# Designing a minibinder against a DUF4251 protein

The target is a DUF4251 domain-containing protein from Bacteroidota.

Target sequence: MKSKIFYALSICNLLAFSFYLFSFSKKENTKVVDFQDKIIKVRGIVVVDSLGVERVIIGSHLPEPNLSSYGSRLNSRDKVGVSGVMLYDAEGQERGGYVTDDGLGNAFLSLDSKTNMQLLLLSEPQGAAAIMLNDHDRKNTITLSTSDGNASVKLKKNDKNIKLYENEK

Starting minibinder: ESLYADKSEAELRAIVAEKFEEANGDLPVGFNGLKYLMIDAAMNEEAQETLDRIIDEVRDEAEAARR

Predicted complex (target, then binder):
């Protein structure tokens, strides 16, 4: 009687098939941690992309600018601490942030090229405010500001300051 | 108080020149090194104009020296 051999082979096939299914079923059980209705108190959050590059850091005393690209970002903060949200591009270059600083107590948003601050929105604790737009070599700039009872709009085009209105001081 | 507000024009010029020298004449890198000085000056129109003039002058001197 050969039925025992047939059943043994069938069981082996089922086991092999089960192993193949298990081997090919590699869906990692990814659980999203749900903090609905909770406030999370942490010193910082780091968001990484699929390559492990740090793309967003939310925290206090954010890291100094990344100098791994030979110093394309010199120590532009002069060791002044900043806290808030910092943005990094896919190469890990700091591209701006929305922060307060420990030096003057300013609140500001900056957006940078790889090397230059191109946009600044700023408010100081005493109430002055500014908006700055700069191109890569600062030969073309736009500045809006209010301070000390005054308001101004300044335009520089091709390294020439363009008079937009008469000074009434 | 300001980190840079109490500096004379000569001191500001020296700071700007140092940042451009550290950048080895790479103007965008040099401007990035001035970020906090520009932020500090943005609070006052007169300081802003003074700093912008100094930056432009040091930049122009550096460009002329490279010819």
């Amino acid at each position: 009687m050969k039925s025992k051999i047939f059943y043994a082979l069938s069981i082996c096939n089922l086991l092999a098939f089960s192993f193949y299914l298990f081997s090919f079923s590699k869906k990692e059980n990814t659980k999203v941690v749900d903090f609905q209705d909770k406030i999370i108190k942490v010193r910082g959050i780091v968001v990484v992309d699929s390559l492990g590059v740090e793309r967003v850091i939310i925290g206090s005393h954010l890291p100094e600018p990344n100098l791994s690209s030979y110093g394309s970002r010199l120590n532009s903060r002069d060791k002044v601490g900043v806290s808030g949200v910092m943005l990094y591009d896919a190469e890990g270059q700091e591209r701006g942030g929305y922060v307060t600083d420990d030096g003057l107590g300013n609140a500001f948003l900056s957006l940078d090229s790889k090397t230059n601050m191109q946009l600044l929105l700023l408010s100081e604790p005493q109430g002055a405010a500014a908006i700055m737009l700069n191109d890569h070599d600062r030969k073309n700039t736009i500045t809006l500001s209010t301070s000390d009872g005054n308001a101004s709009v300044k335009l520089k085009k091709n390294d020439k300051n363009i008079k937009l209105y008469e000074n009434e001081k | 108080e300001s980190l840079y507000a109490d500096k004379s024009e000569a001191e500001l010029r020296a700071i700007v020149a140092e940042k451009f020298e550290e950048a080895n004449g790479d103007l965008p890198v040099g401007f990035n090194g001035l970020k906090y000085l520009m932020i500090d000056a943005a609070m006052n129109e007169e300081a802003q104009e003074t700093l912008d003039r100094i930056i432009d002058e040091v930049r122009d001197e550096a460009e002329a020296a490279r010819r």

The structure of each variant and its change in binding are computed predictions, not measurements.

## Helix 2 and the loop that follows it

Design 1, Lys35→Tyr/Tyr36→Asn/Met43→Phe, is predicted to bind more weakly than the starting binder, which remains the working design. Originally, binder Lys35 forms a salt bridge with target Asp112, Tyr36 rests against target Arg77, Val80 and Phe108, and Met43 lies on target Leu122, Glu124 and Ala128. The variant cannot be placed reliably on the target, so its contacts are unknown and no single replacement can be blamed.

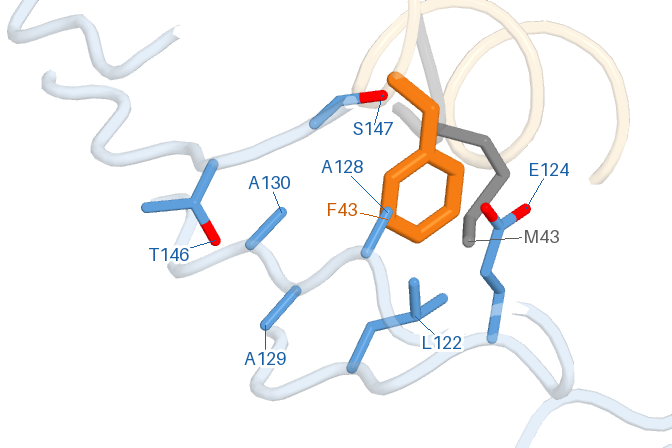
Met43→Phe near target Leu122, Glu124 and Ala128, with the old side chain in gray, the new one in orange and target residues in blue. In every panel, a dashed line is a polar contact in that particular model; only those that persist from model to model count as bonds in the text.

Design 2, Gly33→Ala/Tyr36→Asn/Met43→Tyr, leaves predicted binding about the same and is not kept. Ala33 settles against target Leu74, while Tyr43 occupies the methionine's patch and hydrogen-bonds to target Glu124. Asn36 still touches target Arg77 but no longer reaches Val80 or Phe108. Gains and losses may be cancelling here.

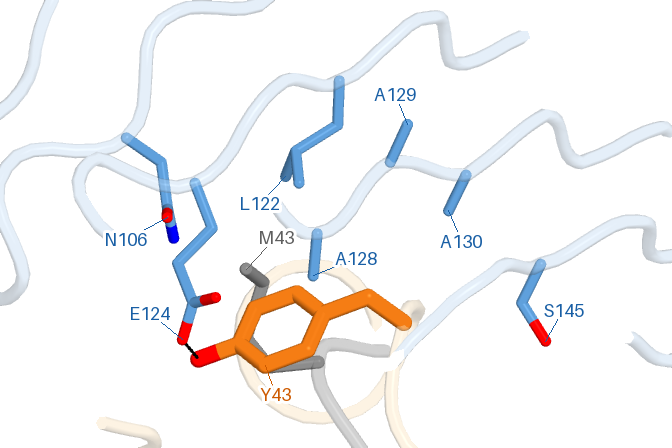
Met43→Tyr beside target Leu122, Glu124 and Ala128.

## Around the target's Leu74 loop

With Lys19→Met/Ala23→Met/Glu45→Thr, design 3 shows little change in predicted binding and is set aside. The binder gives up the salt bridges from Lys19 in helix 1 to target Asp78 and from Glu45 in helix 3 to target Lys154, while Met23 gains nonpolar contact with target Leu74. Either these charge pairs contribute little, or the new packing compensates.

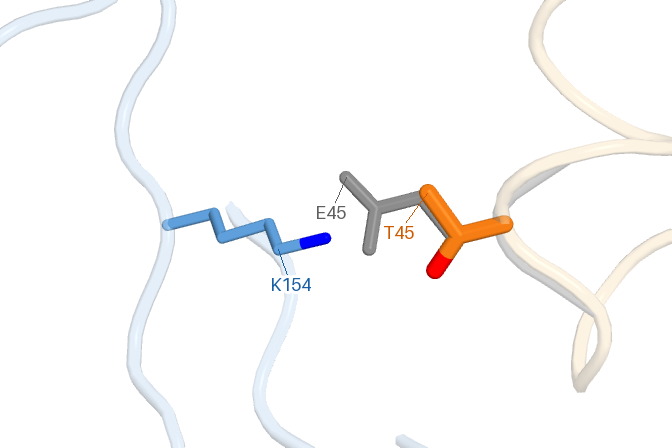
Glu45→Thr near target Lys154, with the old binder laid onto the new pose.

Design 4, Gly33→Ala alone, is predicted to bind much more tightly and becomes the working design. Glycine only grazes target Leu74 and Ser76, whereas alanine makes a backbone hydrogen bond with Ser76. The binder shifts, bringing its Glu22 to the backbone of target Asn75, Val29 to target Leu67 and Phe31 to target Asp112. Alanine favors a helix more than glycine does, so it may steady helix 2 against this loop. The result also suggests that the other replacements in design 2 masked its benefit.

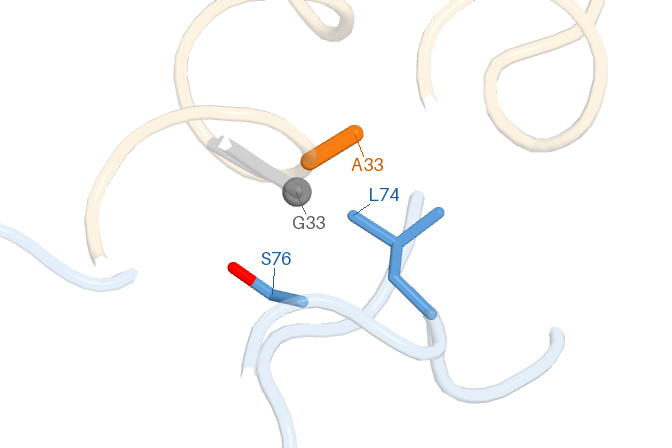
Gly33→Ala beside target Leu74 and Ser76, with the old binder laid onto the new pose.

Design 5 adds Leu27→Glu/Val29→Ala/Asp40→Asn, all in helix 2, and predicted binding is stronger. Glu27 lies against target Thr115, where leucine had no stable partner, and Asn40 makes fuller contact with target Leu104. The smaller Ala29 draws back from target Leu67. A neutral amide may suit a leucine neighbor better than a carboxylate does, but the credit cannot be divided. All three replacements are carried forward.

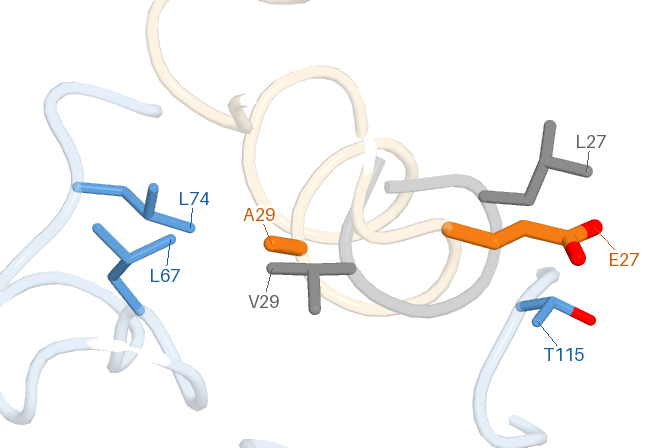
Val29→Ala and Leu27→Glu with target Leu67, Leu74 and Thr115.

In design 6, Glu22→Ile/Ala33→Val/Ala42→Gly is predicted to destabilize the complex greatly, and is dropped. Ile22 and Val33 both touch target Leu74, but the hydrogen bonds from these positions to target Asn75 and Ser76 disappear as the binder shifts. Gly42 loses alanine's contact with target Met132. Branched valine and flexible glycine are both poorer helix formers than alanine, which may unsettle helix 2.

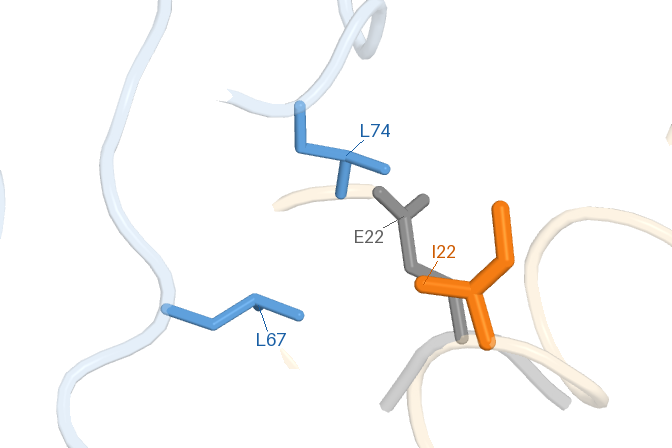
Glu22→Ile near target Leu67 and Leu74, with the old binder laid onto the new pose.

## The target's strands and their borders

Design 7, Glu1→Asn/Pro28→Gln/Met43→Val, is predicted to impair binding, so design 5 remains the working design. Binder position 1 only skims the target before and after. Gln28 trades proline's contact with target Thr115 for a hydrogen bond to target Gln93. Val43 keeps target Ala128 and Ala129 but loses Leu122, Glu124 and Ala130, making its shorter reach a plausible contributor.

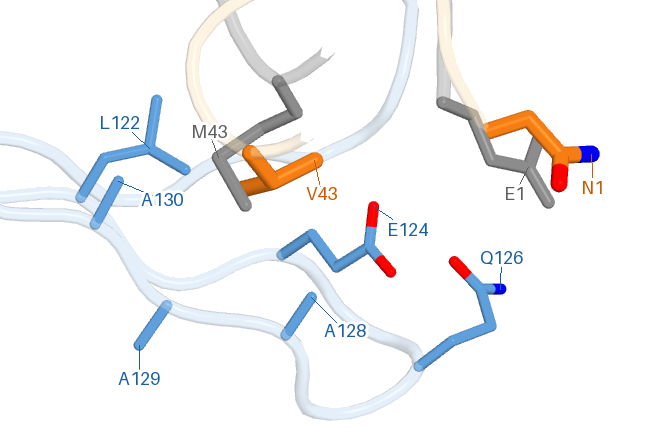
Met43→Val and Glu1→Asn with target Leu122, Glu124, Gln126 and Ala128 to Ala130.

Design 8 makes the single replacement Tyr36→Val, and predicted binding is much weaker. Tyrosine spans target Ser76, Arg77, Val82, Glu94 and Phe108, and hydrogen-bonds to Glu94. Valine retains only Arg77. This site appears to suit a large ring with a polar tip, able to reach from the target's loop to its strands. Tyr36 stays.

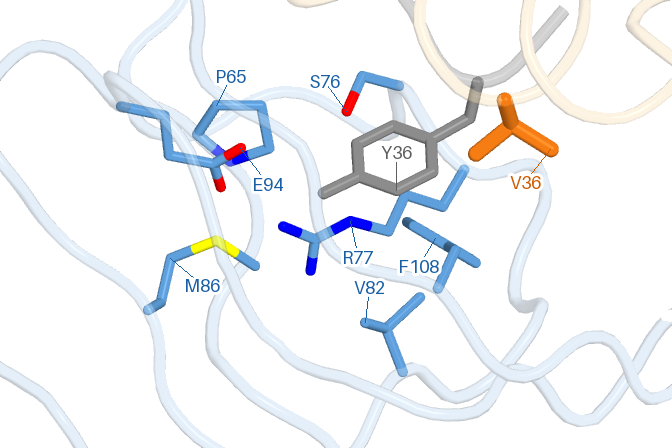
Tyr36→Val among target Ser76, Arg77, Val82, Glu94 and Phe108.

For design 9, Arg59→Lys, predicted binding is essentially unchanged. Neither side chain at this helix 3 position has a lasting target partner in the current pose, and the positive charge is conserved. The working design keeps arginine.

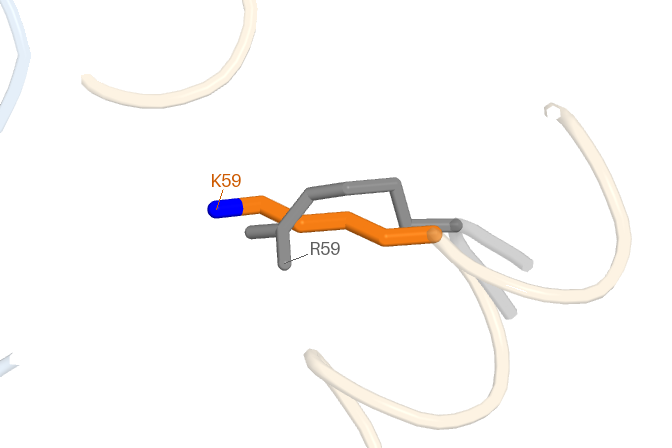
Arg59→Lys, with no target residue close enough to be drawn.

Design 10, Pro28→Leu/Ala42→Pro/Gln48→Asp, is predicted to bind far more weakly and is discarded. Leu28 keeps target Thr115 but loses Lys114, Pro42 leaves target Met132, and Asp48 loses glutamine's faint contacts. Proline fits near the start of a helix, as at position 28, but later in one it cannot donate the backbone hydrogen bond that is needed. Distortion at position 42 could therefore explain why the binder moves.

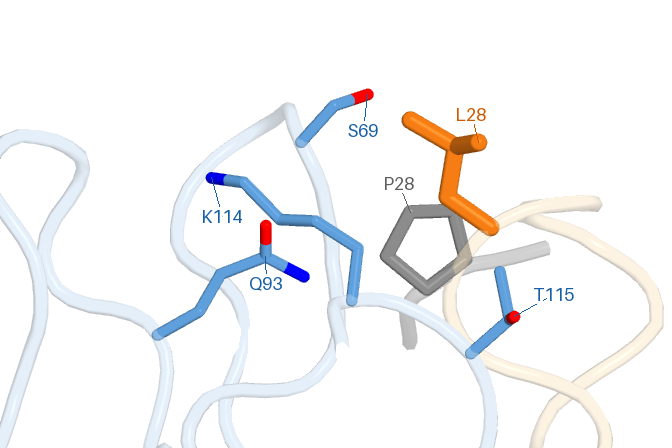
Pro28→Leu near target Gln93, Lys114 and Thr115.

In design 11, Lys35→Ala is predicted to impair binding severely. In the working design, this lysine forms salt bridges with target Glu94 and Asp112 and a hydrogen bond with target Ser110. Alanine merely brushes target Ser76, and the pose shifts. Because the replacement stands alone, it is good evidence that a long, positive side chain helps anchor helix 2 at this acidic site. Lys35 is retained.

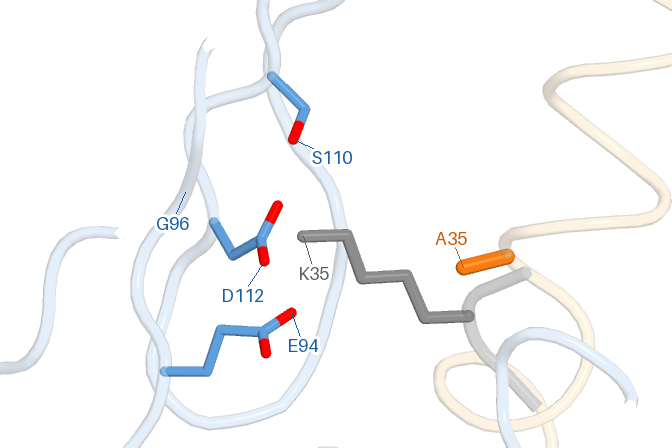
Lys35→Ala with target Glu94, Ser110 and Asp112.

Design 12, Leu3→Asn/Phe31→His/Lys35→Leu, gives much weaker predicted binding and is not adopted. Beforehand, binder Leu3 contacts target Leu104, and Phe31 covers target Asp112, Thr115, Asn116 and Met117. No dependable arrangement emerges for the variant. Leucine cannot supply the salt bridges of Lys35, which fits the previous result, though the more polar residues at positions 3 and 31 may also cost packing.

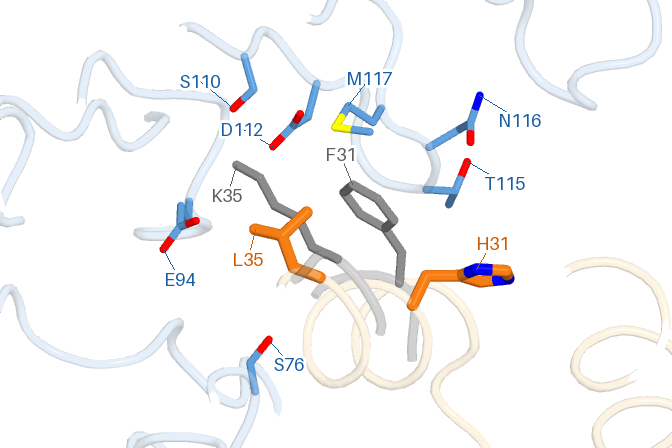
Phe31→His and Lys35→Leu near target Glu94, Asp112, Thr115 and Met117, with the variant laid onto the earlier design's pose.

Design 13 introduces Lys19→Asp/Phe31→Ile/Glu45→Ala, which is predicted to destabilize the complex sharply and is also left behind. The pose is too uncertain to assign new contacts. The replacements remove the ring of Phe31, put an acid where lysine paired with target Asp78, and remove the partner of target Lys154. Since design 3 tolerates neutral residues at positions 19 and 45, the charge reversal and the lost ring are the likelier causes.

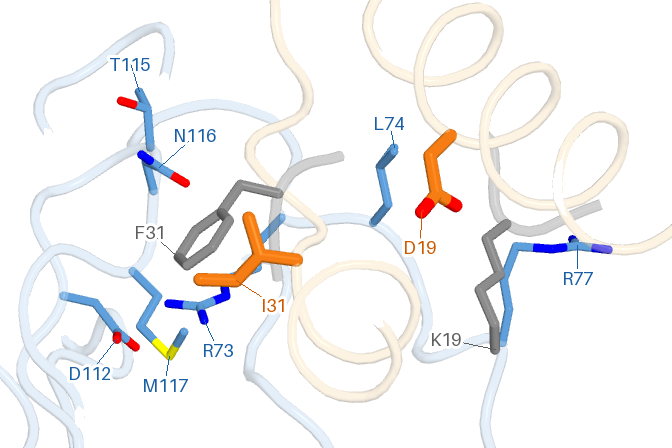
Phe31→Ile and Lys19→Asp with target Arg73, Leu74, Arg77, Asp112, Thr115 and Met117.

## Target Arg138 and the Leu122 patch

Design 14, Asn24→Ile/Met38→Gln/Asp52→Leu, is predicted to stabilize the complex and becomes the working design. In helix 3, Leu52 rests against target Arg138 in place of a salt bridge, perhaps using the nonpolar stem of the arginine. Ile24, in a loop, has no consistent target contact, and position 38 exchanges a light touch on target Met117 for one on Arg138. These contacts do not clearly explain the gain.

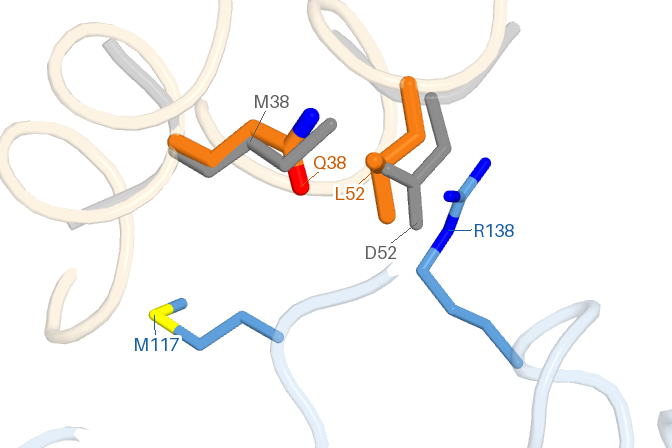
Asp52→Leu and Met38→Gln beside target Met117 and Arg138.

With Lys19→Arg/Tyr36→Arg/Met43→Thr, design 15 is predicted to bind much more weakly, and design 14 stands. The binder shifts, and neither new arginine finds a stable partner, so the links to target Asn75, Asp78 and the whole tyrosine site are lost from these positions. Thr43 hydrogen-bonds to target Glu124 but leaves Leu122 and Ala130. Given design 8, losing Tyr36 probably contributes.

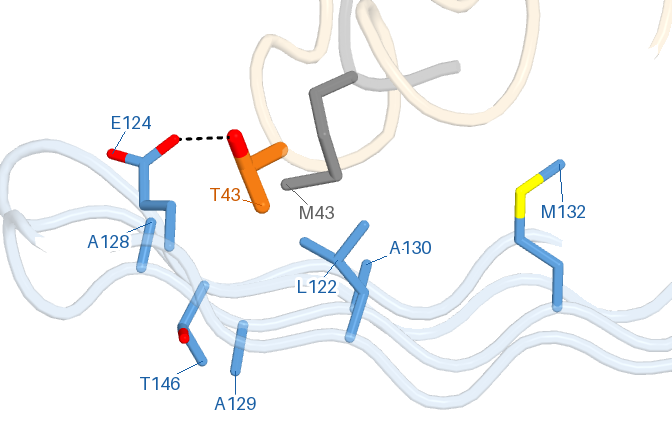
Met43→Thr near target Leu122, Glu124 and Ala128 to Ala130.

Design 16 isolates Met43→Val, and predicted binding is far weaker, so methionine stays. Valine touches target Glu124, Ala128 and Ala129 but misses Leu122 and Ala130. Elsewhere, binder Glu27 and Pro28 come away from target Thr115. As in design 7, a short, branched side chain seems unable to cover this largely nonpolar patch as flexible methionine does.

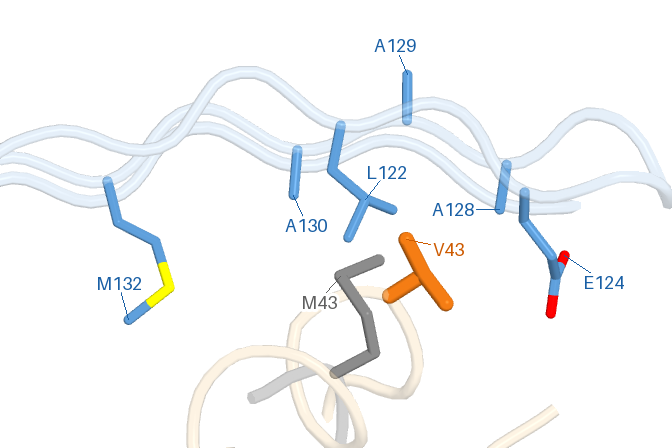
Met43→Val against target Leu122, Glu124 and Ala128 to Ala130.

## The whole interface

Design 14 is the best overall and is predicted to bind much more tightly than the starting binder. It carries Asn24→Ile/Leu27→Glu/Val29→Ala/Gly33→Ala/Met38→Gln/Asp40→Asn/Asp52→Leu.

Final sequence: ESLYADKSEAELRAIVAEKFEEAIGDEPAGFNALKYLQINAAMNEEAQETLLRIIDEVRDEAEAARR

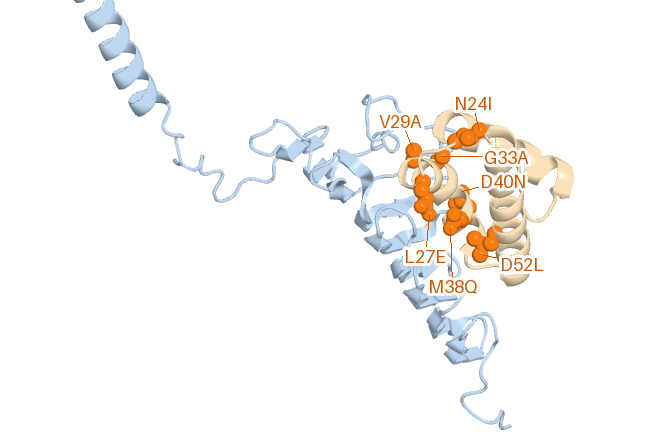
The final complex, with the target in pale blue, the binder in pale orange and side chains that differ from the start as orange spheres.

The predictions favor an interface carried by binder helix 2 and the loop after it. Single replacements support small, helix-forming alanine at position 33 beside target Ser76, positive lysine at 35 for target Glu94 and Asp112, aromatic tyrosine at 36 reaching target Glu94 and Phe108, and long, nonpolar methionine at 43 across target Leu122 and Ala128 to Ala130. Binder Phe31 and Ala42 also look worth keeping, as do the sets containing Glu27, Asn40 and Leu52, though that evidence comes only from combined replacements.

The predictions disfavor shortening the side chains at binder positions 35, 36 and 43. Less certainly, they argue against an acid at 19 and poor helix formers at 42. Outlying salt bridges appear negotiable, whereas those of Lys35 are best preserved.